A serine at the start of a helix, flanked by exposed hydrophobic side chains, marked the binding site on the target, an anti-sigma factor antagonist from Dactylosporangium. The binder was a 66-residue minibinder. All structures and effects on binding described here came from computation, not experiment.

Target sequence: MGDAMVRTTRSGDALVVEVLGPLEAATVGALRSVVLDTIDAQRPAVLTVDLRRVPFMDSIGIGTLVAINNKTRDVGGRMEVRSPSPFVHRLLQVTGLTELFGLPDLPVDAPVSGAGVILPQQ

Starting binder sequence: PEFEKRFSKEELERIFFGGLPQLKYDILNINYSEERKRRLVRRVFRNLPKLHRELVEEMEEEEEED

Predicted complex (target, then binder):
């Protein structure tokens, strides 16, 4: 059912949005609504989206990050992304979105052999 | 503690392809020049399927070793 998918922390003109769990079709609707409303209400100069707790993301999740970026710019701020997992970082890099989110490109000398997907530890 | 999940082939297709129309829409609303947005859309539609194929191929190779 619905549960807390984000934690927001404000510090002055900065807002940190910590996403709690996967960014995928089943989770993004409520998260997108909450985050966009918070941006409207607080109009942050800097929004940081923290992906430390995001084990994976799909193409719908990528779109949600872009939508959050677009909303942040609409209110006059800028957005960055922090702490993506290796899989999430690879997705953003191959799509060309690392620059948009303030992330460096990493060396991709060898393909990521399944290691970009995080599974439950047994 | 983070989770590690192995996906079925159907799930991987949803992960890589299920949101492409919406992602295209969102990219076209980025505050970039029209040329830069179109280049980004082309990169997405080329490279997400490529990464998907690489992951599926690696999974099939692992299955053969078992």
């Amino acid at each position: 059912m619905g549960d807390a998918m984000v934690r927001t922390t404000r510090s002055g003109d900065a807002l940190v949005v910590e996403v709690l769990g996967p960014l995928e079709a089943a989770t993004v609707g409520a998260l997108r609504s909450v985050v966009l409303d918070t941006i409207d209400a607080q109009r942050p100069a800097v929004l940081t989206v923290d992906l430390r707790r995001v084990p994976f993301m799909d193409s719908i999740g990528i779109g949600t990050l872009v939508a959050i970026n677009n909303k942040t710019r609409d209110v006059g701020g800028r957005m960055e992304v922090r702490s993506p997992s290796p899989f999430v970082h690879r997705l953003l890099q191959v799509t060309g979105l690392t620059e948009l989110f303030g992330l460096p490109d990493l060396p991709v000398d060898a393909p990521v052999s399944g290691a970009g997907v995080i599974l439950p530890q047994q | 503690p983070e989770f590690e999940k192995r996906f079925s082939k159907e799930e991987l297709e949803r992960i890589f392809f299920g949101g492409l129309p919406q992602l295209k829409y969102d990219i076209l609303n980025i505050n970039y020049s029209e040329e830069r947005k179109r280049r980004l859309v082309r990169r997405v539609f080329r490279n997400l399927p490529k990464l998907h194929r690489e992951l599926v191929e690696e999974m099939e190779e692992e299955e053969e070793e078992d």

The starting design lay across the site with two helices and their adjoining loops. Each mutant was made from, and compared with, the best design so far, called the incumbent.

The first mutant, F3V, shrank a residue in the binder's N-terminal loop that rested on target P120. Computed binding held level, and the incumbent stayed. The valine formed a backbone hydrogen bond with target L119, which may have offset the lost packing.

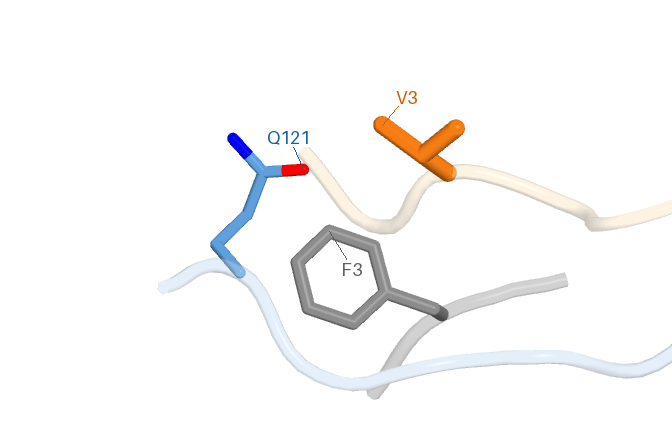
Binder F3V near target Q121, with the old binder laid onto the new pose; close-ups show the old side chain gray, the new one orange and target residues blue. Dashes in these pictures mark polar contacts in a single prediction; the text goes by what most predictions agree on, which may be fewer bonds.

F17W enlarged a residue of the binder's first helix that only grazed target S59. The prediction was essentially unchanged. Tryptophan made equally little contact, so its extra surface apparently went unused.

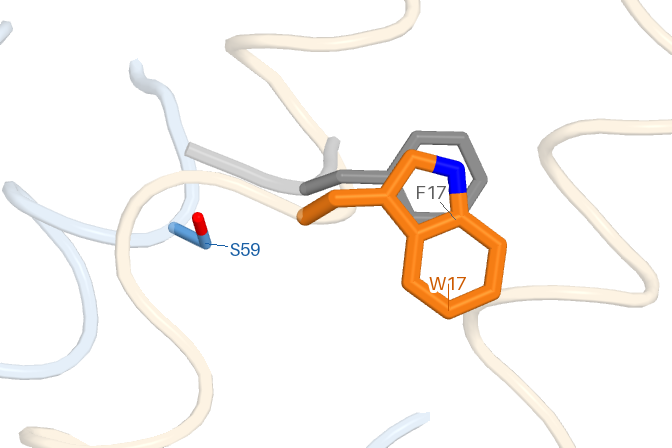
Binder F17W beside target S59.

R6Q removed the charge from a binder loop residue that lay against target L119. This mutant drew level in the prediction. Glutamine had no lasting contact with the target, suggesting that the arginine had contributed little.

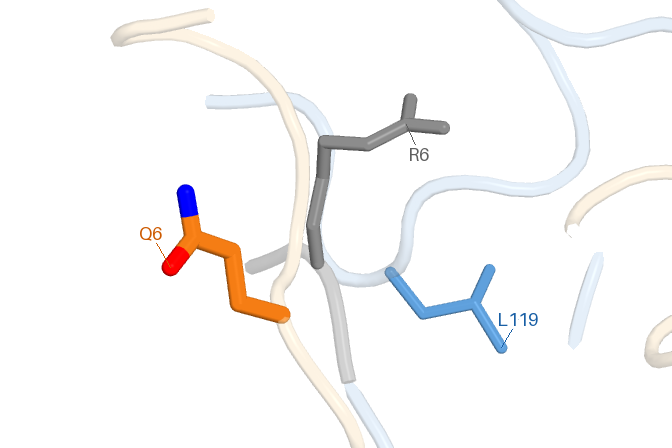
Binder R6Q beside target L119.

F3Y, L20F and L23F were introduced together. Binder F3 had touched target P120, while in the first helix L20 brushed target S59 and L23 packed against target I62. Computed binding went down sharply, and the complex could not be modelled reliably. The added rings may have crowded the helix against the target, although no single substitution could be blamed.

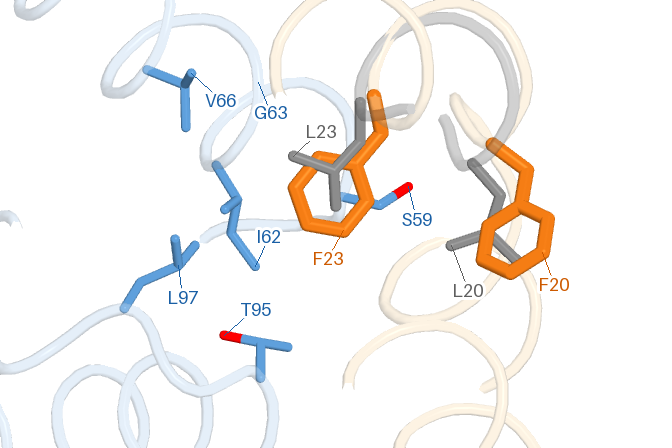
Binder L20F and L23F among target S59, I62, G63, V66, T95 and L97.

G19R placed a long, charged side chain on a first-helix glycine whose backbone hydrogen-bonded to target S59. The mutant came out far behind in the prediction, with no dependable binding arrangement. Glycine lets a backbone approach its partner closely, and arginine probably did not fit.

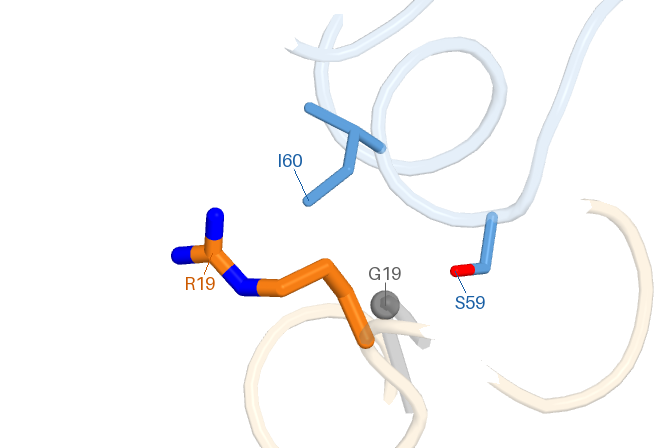
Binder G19R beside target S59 and I60.

R6E reversed the charge of the binder arginine lying on target L119. Computed binding scarcely moved. Glutamate rested on target I118 instead; with positive, neutral and negative residues faring alike, charge seemed unimportant here.

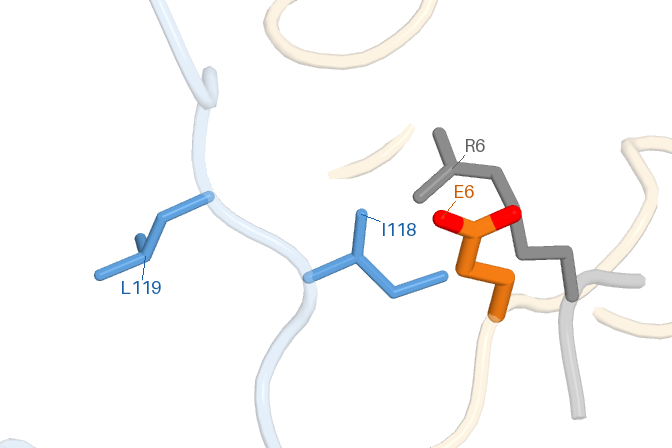
Binder R6E beside target I118 and L119.

E4H replaced a binder loop glutamate that packed on target L119 and P120 and hydrogen-bonded to L119 and Q121. The prediction showed no clear difference, and the starting design remained the incumbent. Histidine kept none of these contacts, so this attachment to the target's C-terminal tail appeared dispensable.

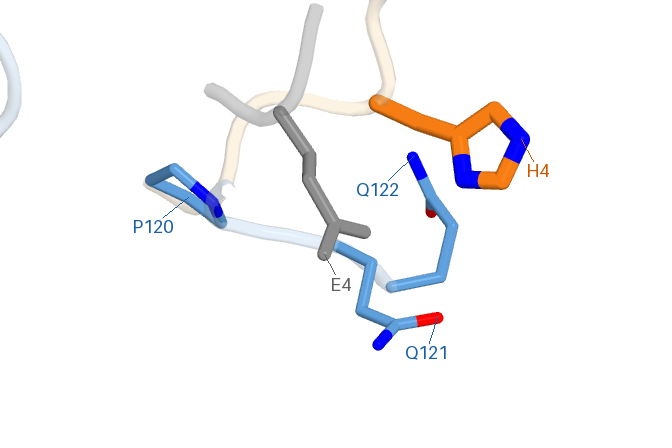
Binder E4H near target P120, Q121 and Q122, with the old binder laid onto the new pose.

D26Y altered a first-helix aspartate that formed a salt bridge with target R32, lay over target G63 and V66, and made a backbone hydrogen bond to target N70. Computed binding went up, and this mutant became the incumbent. Tyrosine gave up the salt bridge, kept the other contacts and reached target A67. A broad ring probably covered this flat, nonpolar helix face better than a carboxylate could.

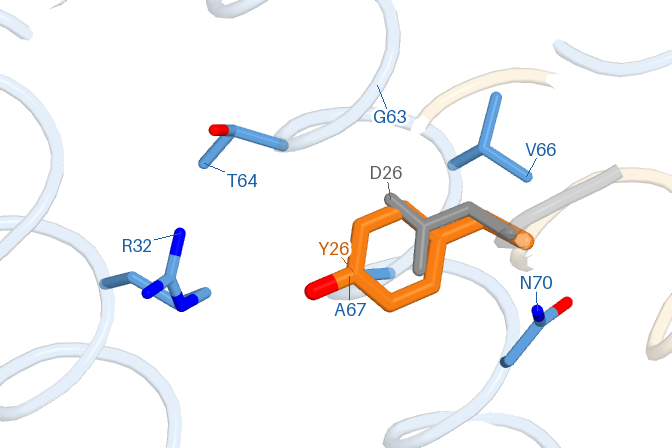
Binder D26Y among target R32, G63, T64, V66, A67 and N70.

The next mutant combined E4D, G19W and L23F. In the incumbent, binder E4 skimmed target G116, G19 hydrogen-bonded to target S59, and L23 sat on target I62 and G63. The combination fell far behind in the prediction and yielded no trustworthy complex. Bulk at position 19 was a likely cause, given G19R, but L23F had also appeared in an earlier large loss.

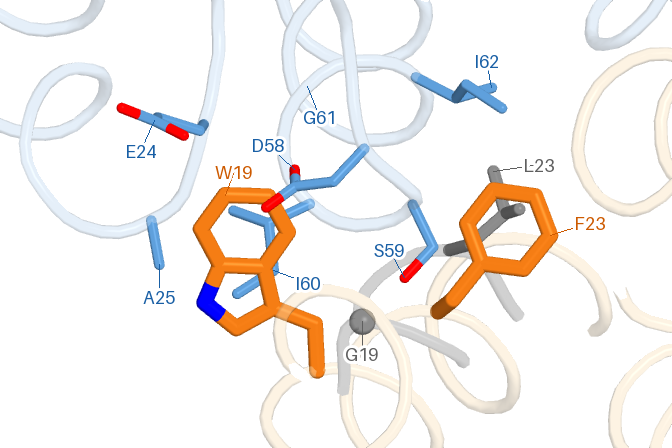
Binder G19W and L23F near target E24, A25 and D58 through I62, with the mutant laid onto the earlier design's pose.

Y32L replaced a tyrosine in the loop between the binder's helices, where it packed against target L100. Computed binding went down, so the tyrosine was kept. Leucine only brushed target R73 and L100, and binder R43 lost its contacts with target V94 and T95. The ring may have helped to seat the second helix as well as covering L100.

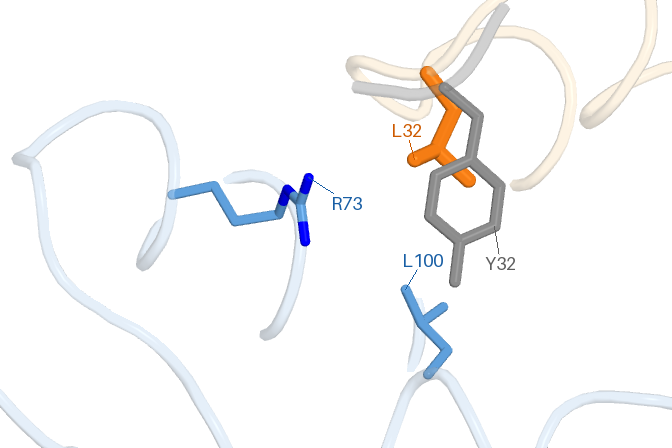
Binder Y32L beside target R73 and L100.

I15K introduced a positive charge in the binder's first helix, where isoleucine packed on target F56 and D58 and hydrogen-bonded through its backbone to target S59. The mutant came out ahead in the prediction and took over as incumbent. Lysine preserved those contacts and added a salt bridge with target E24, while binder F16 gained a backbone hydrogen bond to S59. Lysine likely suited this acidic edge because its hydrocarbon stem could still pack while its tip reached the glutamate.

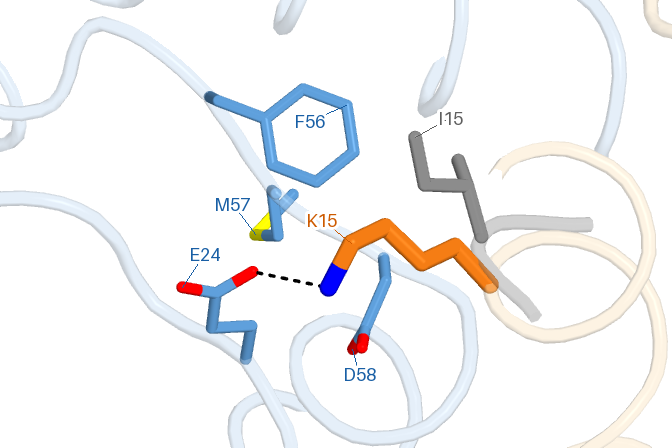
Binder I15K among target E24, F56, M57 and D58.

I30Y, Y32W and R43H were tested as a group. Binder I30 had packed on target V66 and L100, and Y32 on L100; R43, in the second helix, lay on target T95 and G96 and hydrogen-bonded to the backbone of target Q93 and V94. Computed binding went down steeply, leaving the binder's placement uncertain. Larger rings may have overfilled the space around L100, or histidine may have been too short to reach the backbone.

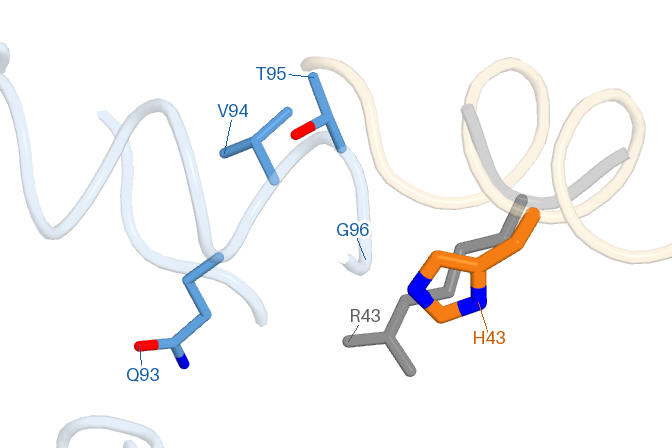
Binder R43H beside target Q93, V94, T95 and G96.

Another mutant carried F7N, I30D and N47F. Binder F7 had rested on target F56 and I118, I30 on target V66 and L100, and second-helix N47 on target V94, whose backbone it hydrogen-bonded. In the prediction it came out far behind, without a credible bound structure. Polar groups had replaced hydrophobic packing and a hydrogen-bonding amide had been removed, any of which could have mattered.

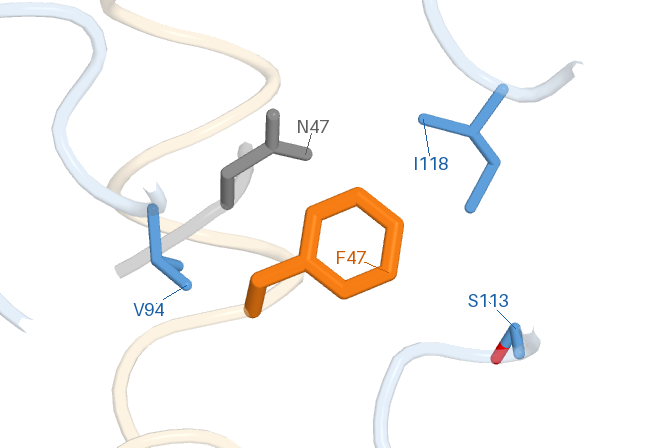
Binder N47F near target V94, S113 and I118.

E4Y, F17L and V44A were then combined. Binder E4 had only fleeting contact with target G116 and L119, F17 grazed target S59, and second-helix V44 packed on target T95. Computed binding went up, and all three substitutions passed into the new incumbent. Y4 packed against target F56 and F87, L17 stayed marginal, and A44 still met T95. Binder F3 also gained contact with target P22, and binder L48 with target I62. The new aromatic packing was a plausible source of the gain, as was closer seating of the second helix, but neither was isolated.

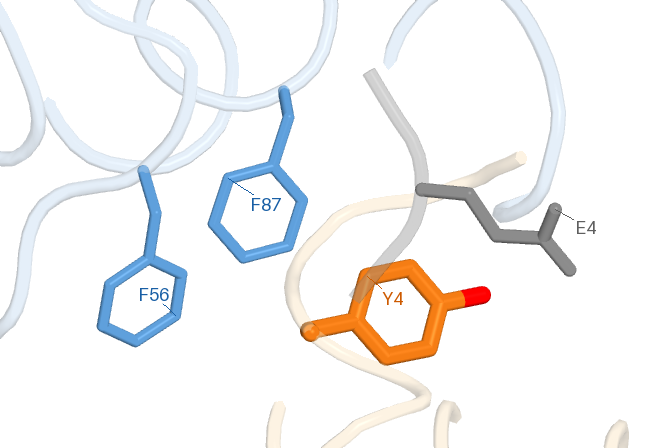
Binder E4Y beside target F56 and F87, with the old binder laid onto the new pose.

N31P changed a residue in the binder's connecting loop that by then lightly touched target R73. The mutant tied with the incumbent in the prediction and was not retained. Proline packed against R73, but this peripheral contact apparently added little.

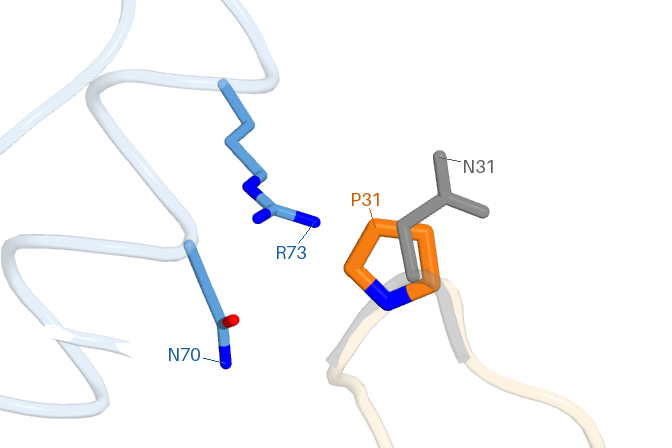
Binder N31P near target N70 and R73.

E65A trimmed a glutamate near the binder's C-terminus that had no persistent target contact. Computed binding stayed about the same, and the incumbent stood. Alanine likewise remained clear of the target, consistent with a position outside the interface.

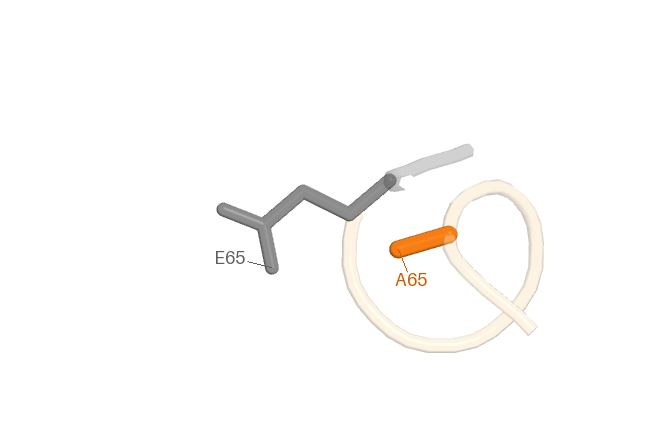
Binder E65A, with no target residue close enough to be drawn.

The best design overall carried E4Y, I15K, F17L, D26Y and V44A. It came out far ahead of the starting design in the prediction, with a confidently modelled interface.

Final binder sequence: PEFYKRFSKEELERKFLGGLPQLKYYILNINYSEERKRRLVRRAFRNLPKLHRELVEEMEEEEEED

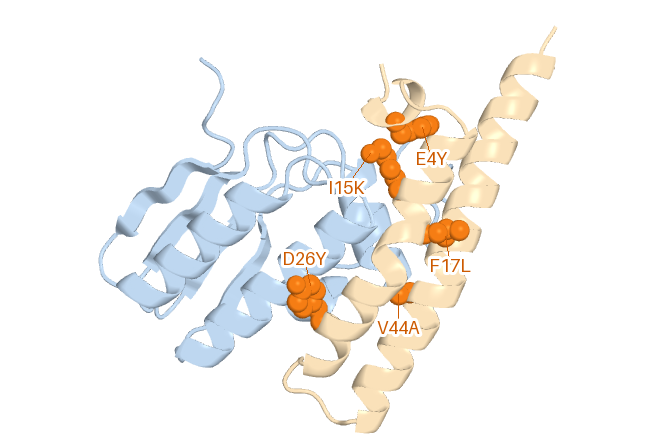
The whole final complex, with the target pale blue, the binder pale orange and side chains that differ from the start as orange spheres.

The predictions favored a binder whose backbone approached target S59 closely, with glycine at position 19. Nearby, they favored lysine at binder position 15 to pair with target E24, and tyrosine at 26 to cover target G63, V66 and A67. At target L100, binder Y32 was preferred to leucine.

Other features belonged to the best model but were not shown individually to help. Binder F3, Y4, F7 and F16 covered the hydrophobic patch of target F56, F87 and L91, while aliphatic binder L23 and I30 met target I62 and V66. Binder R43 and N47 hydrogen-bonded to the backbone of target Q93 and V94, and binder R36 paired with target E99.

The predictions argued against bulk at binder position 19 and, less specifically, against the combinations that put rings at 20, 23, 30 or 47 or polar residues at 7 and 30. They offered little reward for changing binder positions 6, 31 or 65, or for holding the target's tail from I118 to Q121.